# Nanobody replacements against a glyoxalase-like protein

A tryptophan on one of the target's strands marks this site, lying among hydrophobic side chains with acidic and basic residues nearby. The target is a glyoxalase-like domain-containing protein from Actinomycetes, and the binder is a nanobody.

Target sequence: MSGDATAGLADLFERVTVMHATDRWADLAEDLIATLGTPKFSDDNAWAAWETLSLSDETDGPTWSLLARTSDLDAVATRAETLGWTVGEQEDGGHETRLPLRGPSGLAVIAYARRS

Starting nanobody: QVQLQESGGGLVQAGGSLRLSCAASGNTFSISVMGWYRQAPGKERELVASITSYGRTKYADSVKGRFTISRDNAKNTVYLQMNSLKPEDTAVYYCAAIDPRLSRFYDPDNVEYDYWGQGTQVTVSS

The two are predicted to dock like this:
């Protein structure tokens, strides 16, 4: 009874932030520090994270995406397919598994789960 | 593969000083962040200080003004100068490092380091 076949993806996500990918990481990181302050985490090279925005140097994928943490990528994939989303292949990151998604209107989402 | 080896721990009187060192060896070219964590008995491991390859530092509030992290990129070594030591600083101190080619999507509430040393004991007596 607790299943929700009509729900979107949001109840599967623990956290959603905006991610921007750029080949001008160092310059843009300086601008973001000037406007948003010190990031909660940065390696000063490839990744910086503020409360709601992250900056990446990975330009192979979408320039802008939502970055959505989940504990259950299989449930996300199944629900996204039911909703008519394009579901990519799972990809390994260092401490996370990634699932790229594309909504019917073109919204890029990267769902991810931390490896324990 | 990267190996981290701490040194410099030991027993010191309250108010004294210690300098910890951590040497990174192996395939260290891409290491971007190095840092020190500590864990006291019965407590969770906590960040003490971190430093990027460009020299940007971060400190736990409990050690600001007393501890200084520094880094020698040519030697792939990070240092923690600990002054005005208190009994509350007693812990095992761990060196840790991030390789951004291995890890992305750092959760700001739960940053995970890729490499860890085995730890060095610091004991501060009254």
């Amino acid at each position: 009874m607790s299943g929700d076949a009509t729900a979107g993806l949001a109840d599967l996500f623990e956290r959603v932030t905006v991610m921007h990918a750029t080949d001008r990481w160092a310059d843009l990181a300086e601008d973001l520090i000037a406007t948003l302050g010190t990031p909660k985490f940065s390696d000063d090279n490839a990744w910086a994270a503020w409360e709601t925005l992250s900056l990446s140097d990975e330009t192979d994928g979408p320039t802008w995406s939502l970055l959505a943490r989940t504990s259950d990528l299989d449930a996300v994939a199944t629900r996204a397919e039911t909703l008519g989303w394009t579901v990519g292949e799972q990809e390994d990151g260092g401490h996370e598994t990634r699932l790229p998604l594309r909504g019917p209107s073109g919204l890029a989402v990267i769902a991810y789960a931390r490896r324990s | 593969q990267v190996q981290l080896q701490e040194s410099g721990g030991g027993l010191v009187q309250a108010g004294g000083s210690l300098r910890l060192s951590c040497a990174a060896s192996g395939n260290t070219f891409s290491i971007s962040v190095m840092g020190w964590y500590r864990q006291a008995p019965g407590k969770e491991r906590e960040l003490v200080a971190s430093i990027t390859s460009y020299g940007r530092t971060k400190y736990a509030d409990s050690v600001k003004g007393r501890f200084t992290i520094s880094r020698d990129n040519a030697k792939n070594t990070v240092y923690l100068q600990m002054n005005s030591l208190k009994p509350e600083d007693t812990a095992v101190y761990y060196c840790a490092a991030i390789d951004p080619r291995l890890s992305r999507f750092y959760d700001p509430d739960n940053v995970e380091y890729d490499y860890w040393g085995q730890g060095t004991q610091v004991t501060v007596s009254s």

All structures and binding outcomes here are computed, not measured. Numbering is sequential along each chain and follows no antibody scheme. Each mutant is built on and compared with the incumbent, the best design so far.

## V111N

V111, in the nanobody's CDR3, rests against target F41. Replacing it with asparagine is likely, relative to the incumbent, to be detrimental to binding. The mutant has no reliable pose, but a polar amide is probably a poorer partner for the phenyl ring than valine.

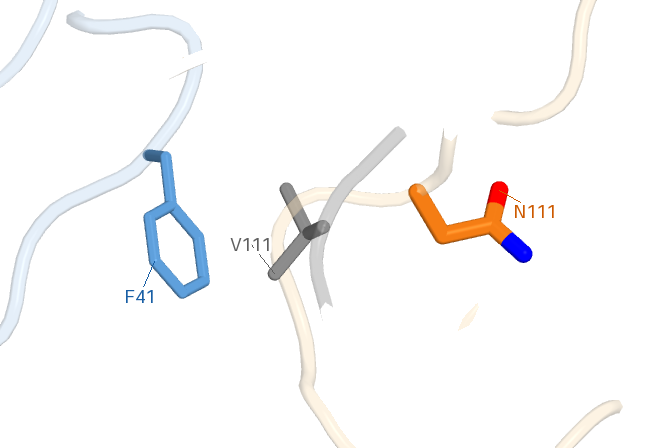
V111N beside target F41, with the old side chain in gray, the new one in orange and target residues in blue. These views use one predicted model apiece and draw its polar contacts as dashes; the text follows the consensus of the predictions, so the two can differ.

## Y113L

CDR3 residue Y113 only grazes target H95. Leucine here gives a predicted loss of affinity, and the complex cannot be modelled with confidence. So faint a contact does not explain the loss; the tyrosine may help support the loop itself.

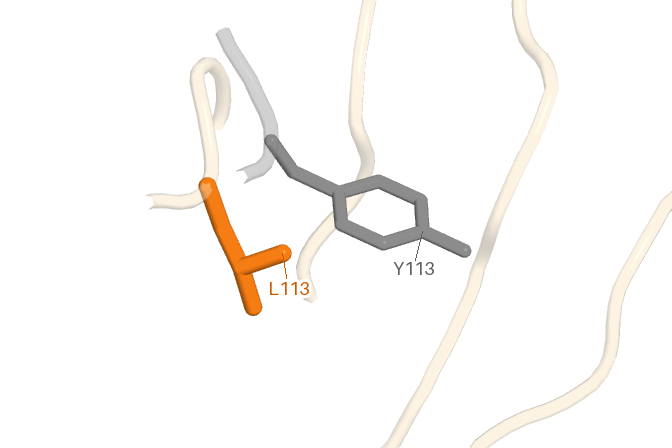
Y113L, with no target residue near enough to be drawn.

## P108D

P108, in CDR3, lies against target R15, K40 and A49. With aspartate, predicted affinity increases greatly, and this mutant becomes the incumbent.

D108 only brushes target K40 and F41, while nanobody S103 gains a hydrogen bond to target D43. An acid may suit the basic surroundings, or removing proline may let the loop resettle. The aspartate forms no salt bridge, and its contacts leave the size of the gain unexplained.

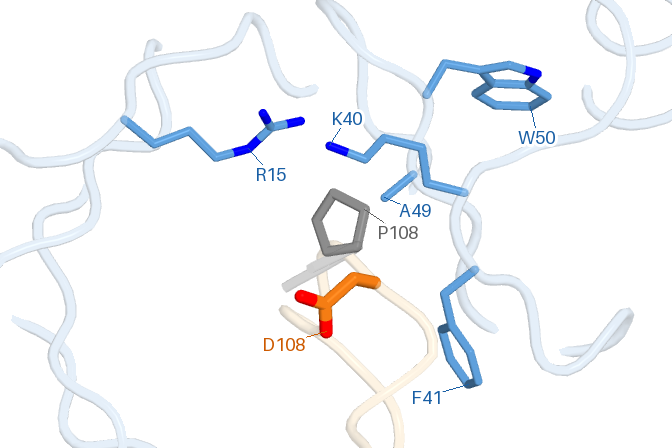
P108D with target R15, K40, F41, A49 and W50.

## Y54R

Y54, in CDR2, leans on target D44. With arginine, predicted affinity rates as improved, and Y54R is carried forward alongside P108D. R54 keeps the D44 contact and adds a salt bridge to target E30. A long, positive side chain plausibly suits this acidic patch better than a neutral ring.

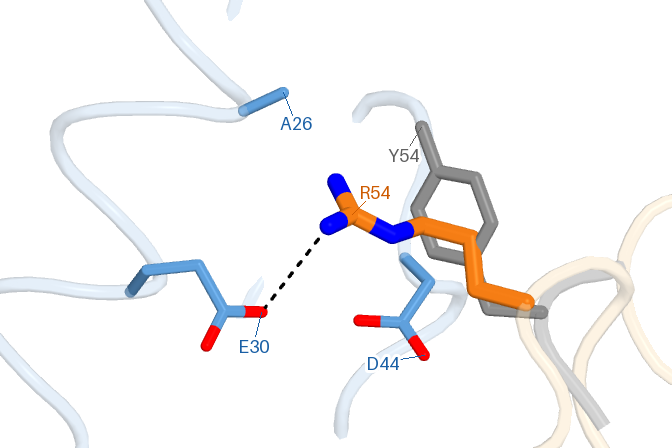
Y54R with target A26, E30 and D44.

## F105R

CDR3 residue F105 fills a pocket formed by target M19, W47, L67, E96, R98, I110 and Y112. Arginine here is likely to be neutral for binding, so the incumbent stays.

The pose shifts, and R105 lies outside the pocket, against target F41 and H95, with a hydrogen bond to the histidine. Arginine's long stem and polar tip may find enough in this alternative arrangement to offset the lost phenylalanine contacts.

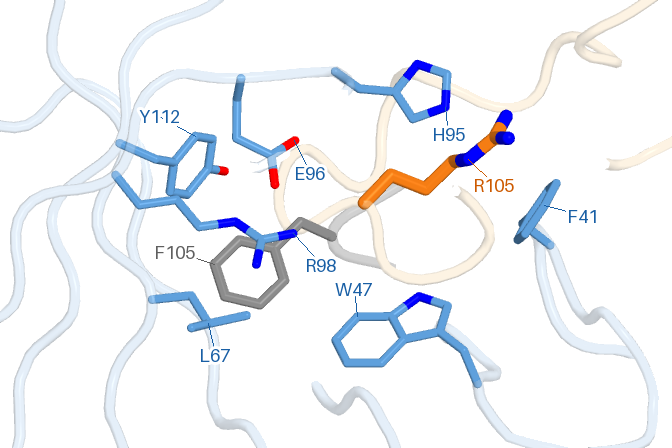
F105R with target F41, W47, L67, H95, E96, R98 and Y112.

## L102G, S103T and Y106W

In CDR3, L102 contacts target G94 and H95, S103 touches F41 and hydrogen-bonds to D43, and Y106 sits against F41 and H95. Replacing all three leaves predicted affinity about level, and none is kept.

G102 bonds to target H95 through its backbone, T103 preserves the D43 bond, and W106 keeps both ring contacts while reaching target R114. Retaining a hydroxyl and an aromatic ring may explain the tolerance, although individual gains and losses could cancel.

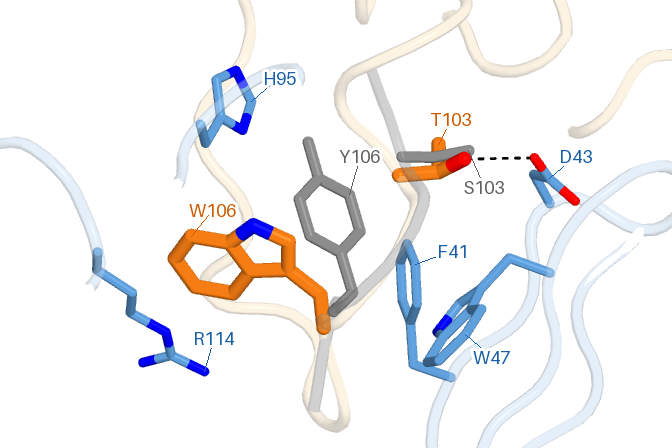
Y106W and S103T with target F41, D43, W47, H95 and R114.

## S32N, S103Y and D107L

S32, in CDR1, skims target D43 and N45. In CDR3, S103 bonds to target D43 and D107 pairs with target R69. The triple mutant's predicted affinity decreases sharply, and no trustworthy pose emerges. Tyrosine may crowd a spot suited to a small hydroxyl, and leucine cannot form the salt bridge, but no replacement can be singled out.

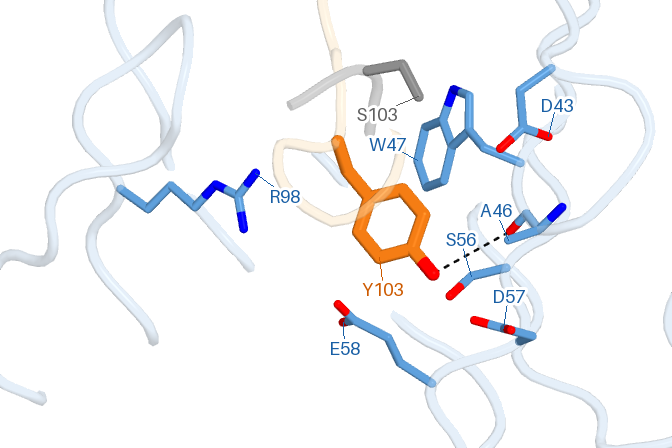
S103Y with target D43, A46, W47, S56, D57, E58 and R98.

## K58N, P100E and D107Q

CDR2 residue K58 hydrogen-bonds to the backbone of target K40, while CDR3 residues P100 and D107 meet target N45 and R69, respectively. With all three replaced, predicted affinity is compromised.

N58 makes no lasting contact, E100 bonds to target N45, and Q107 trades the R69 salt bridge for a hydrogen bond to target R15. Losing that charge pair is one plausible cause among the three changes.

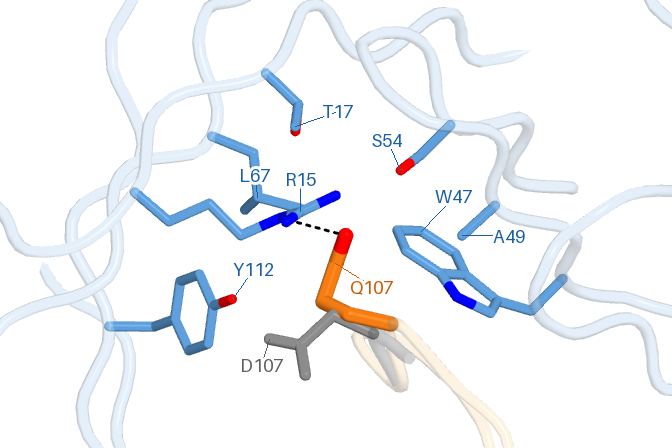
D107Q with target R15, T17, W47, A49, S54, L67 and Y112.

## F105E

Nanobody F105 still occupies the pocket at target W47. Glutamate is likely to be highly detrimental to binding, and the model settles on no dependable pose. A carboxylate would be costly to bury near target E96 and, unlike arginine, apparently finds no good alternative placement.

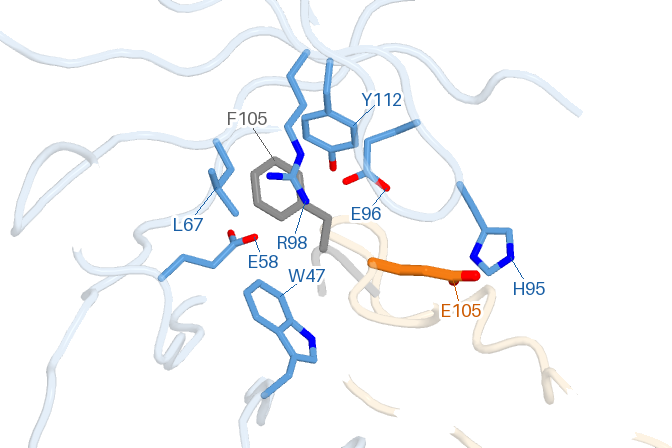
F105E with target W47, E58, L67, H95, E96, R98 and Y112.

## I98S

I98, at the start of CDR3, presses against target F41. Serine brings a large predicted loss of affinity. S98 has no persistent target contact and is probably too short and polar to cover the ring. Together with V111N, this suggests that F41 favors hydrophobic neighbors.

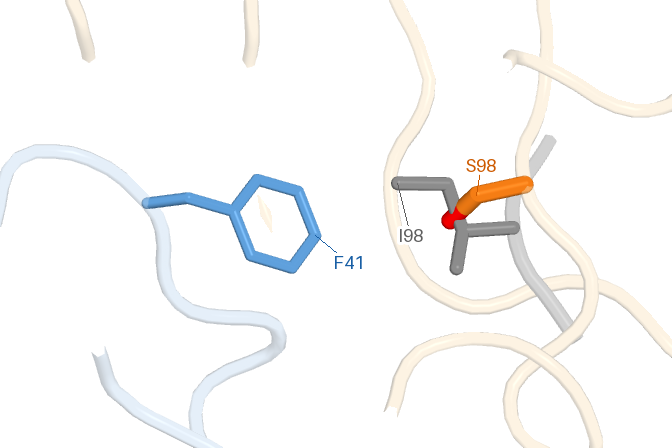
I98S beside target F41.

## R56S

R56, in CDR2, forms salt bridges with target E30 and D44. With serine, predicted affinity falls steeply. S56 manages a hydrogen bond to D44, but both salt bridges vanish, as does the one from nanobody R54 to E30. The acidic patch appears to need arginine's charge and reach.

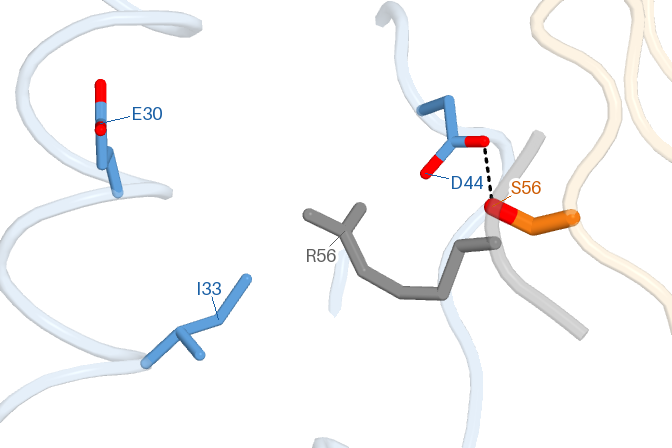
R56S with target E30, I33 and D44.

## L102D, F105R and N110W

Within CDR3, L102 lies on target G94 and H95, F105 fills the pocket, and N110 touches target R114. This mutant's predicted affinity rates below the incumbent's.

The pose moves: D102 makes only faint contact with target G93 to H95, R105 bonds to H95, and W110 stays against R114. Since F105R alone is about neutral, the cost probably comes from one or both of the other replacements, or from the combination.

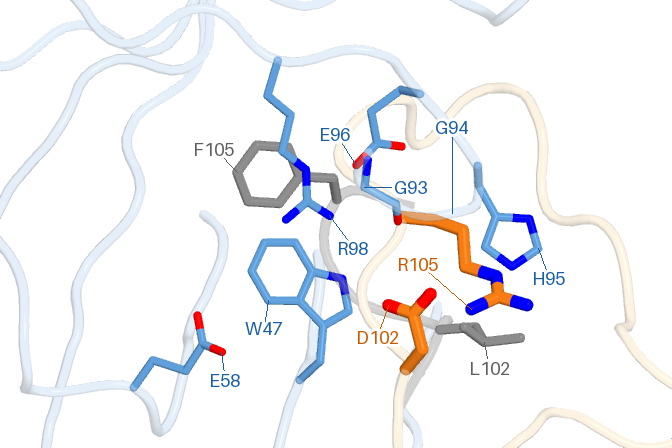
F105R and L102D with target W47, E58, G93, G94, H95, E96 and R98.

## P100R, F105R and D108P

In the incumbent's CDR3, P100 rests on target N45, F105 sits in the pocket, and D108 touches target K40. Together, these replacements are likely to be beneficial for binding, and the mutant becomes the incumbent.

The pose shifts. R100 only skims target D43 and N45, R105 lies against F41 and H95, and the restored P108 contacts R15 and T17. Nanobody Y106 now fills the pocket, hydrogen-bonding to target R98 and, through its backbone, to E96 and Y112. This rearrangement may underlie the gain, though no single replacement can take the credit. The earlier advantage of D108 may depend on the loop around it.

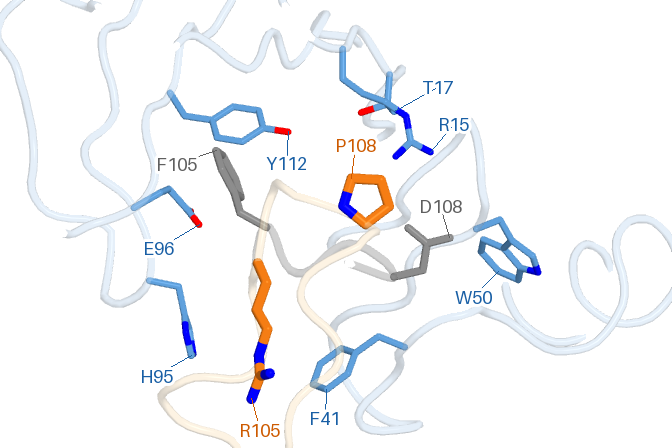
F105R and D108P with target R15, T17, F41, W50, H95, E96 and Y112.

## R100K

CDR3 residue R100 is in light contact with target D43 and N45. Lysine gives about the same predicted affinity and is not kept. K100 just reaches D43, so this peripheral position seems to accept either positive side chain.

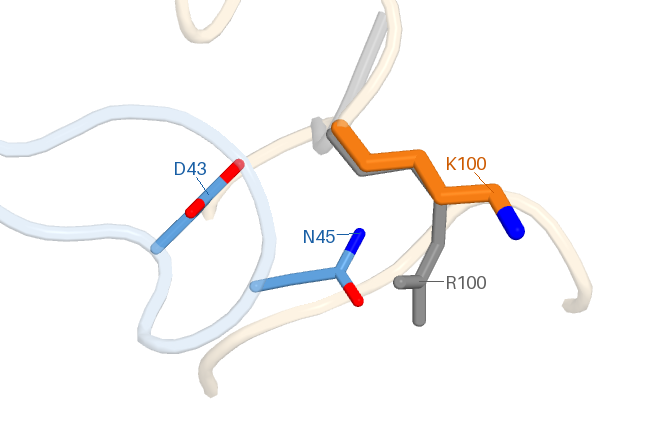
R100K with target D43 and N45.

## Y106F

Nanobody Y106 occupies the pocket and bonds to target R98. With phenylalanine, predicted affinity is roughly maintained, and the incumbent stands. F106 loses that bond and the target M19 contact but keeps the other pocket contacts and both backbone bonds. The ring apparently matters more than the hydroxyl.

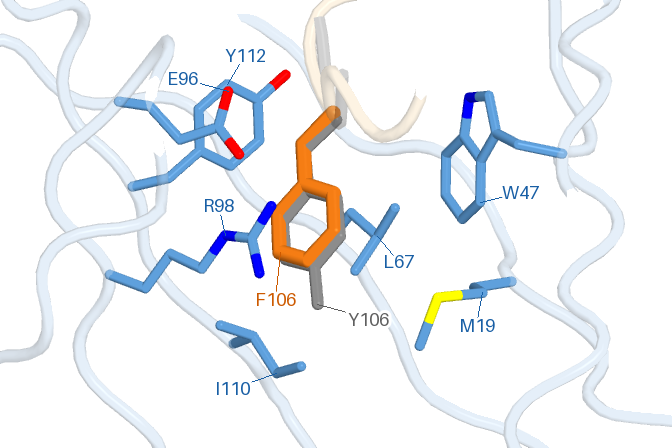
Y106F with target M19, W47, L67, E96, R98, I110 and Y112.

## The best design

The best design carries Y54R, P100R and F105R, with position 108 back to proline. Its interface is modelled confidently, and it is predicted to bind far better than the starting nanobody.

Final nanobody: QVQLQESGGGLVQAGGSLRLSCAASGNTFSISVMGWYRQAPGKERELVASITSRGRTKYADSVKGRFTISRDNAKNTVYLQMNSLKPEDTAVYYCAAIDRRLSRRYDPDNVEYDYWGQGTQVTVSS

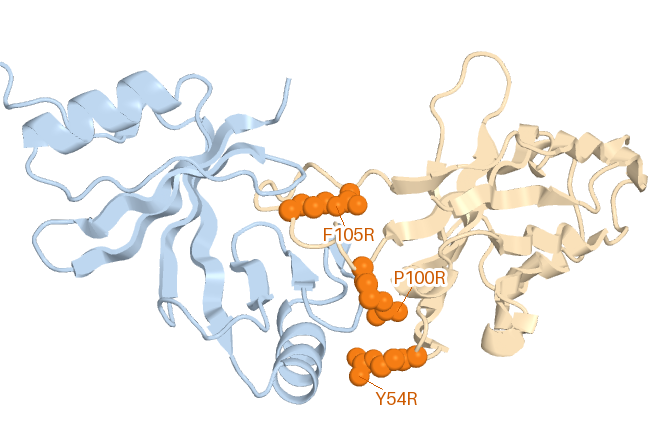
The final complex, with the target in pale blue, the nanobody in pale orange and side chains that differ from the start as orange spheres.

## What this target wants

The predictions favor an aromatic ring in the pocket around target W47, L67 and Y112, supplied by nanobody F105 or, in the shifted pose, by tyrosine or phenylalanine at 106. They also favor hydrophobic residues at nanobody 98 and 111 against target F41, and arginines at 54 and 56 facing the acidic E30 and D44 patch.

The best model also pairs nanobody R104 with target D57 and E58, D107 with R69 and R114, and D109 with R15, K40 and R69, although none of these is tested alone.

The predictions argue against glutamate at nanobody 105, small polar residues at 56, 98 or 111, and leucine in place of Y113. Positions 105 and 108 are best judged together with the rest of CDR3, because the loop can sit on this target in more than one way.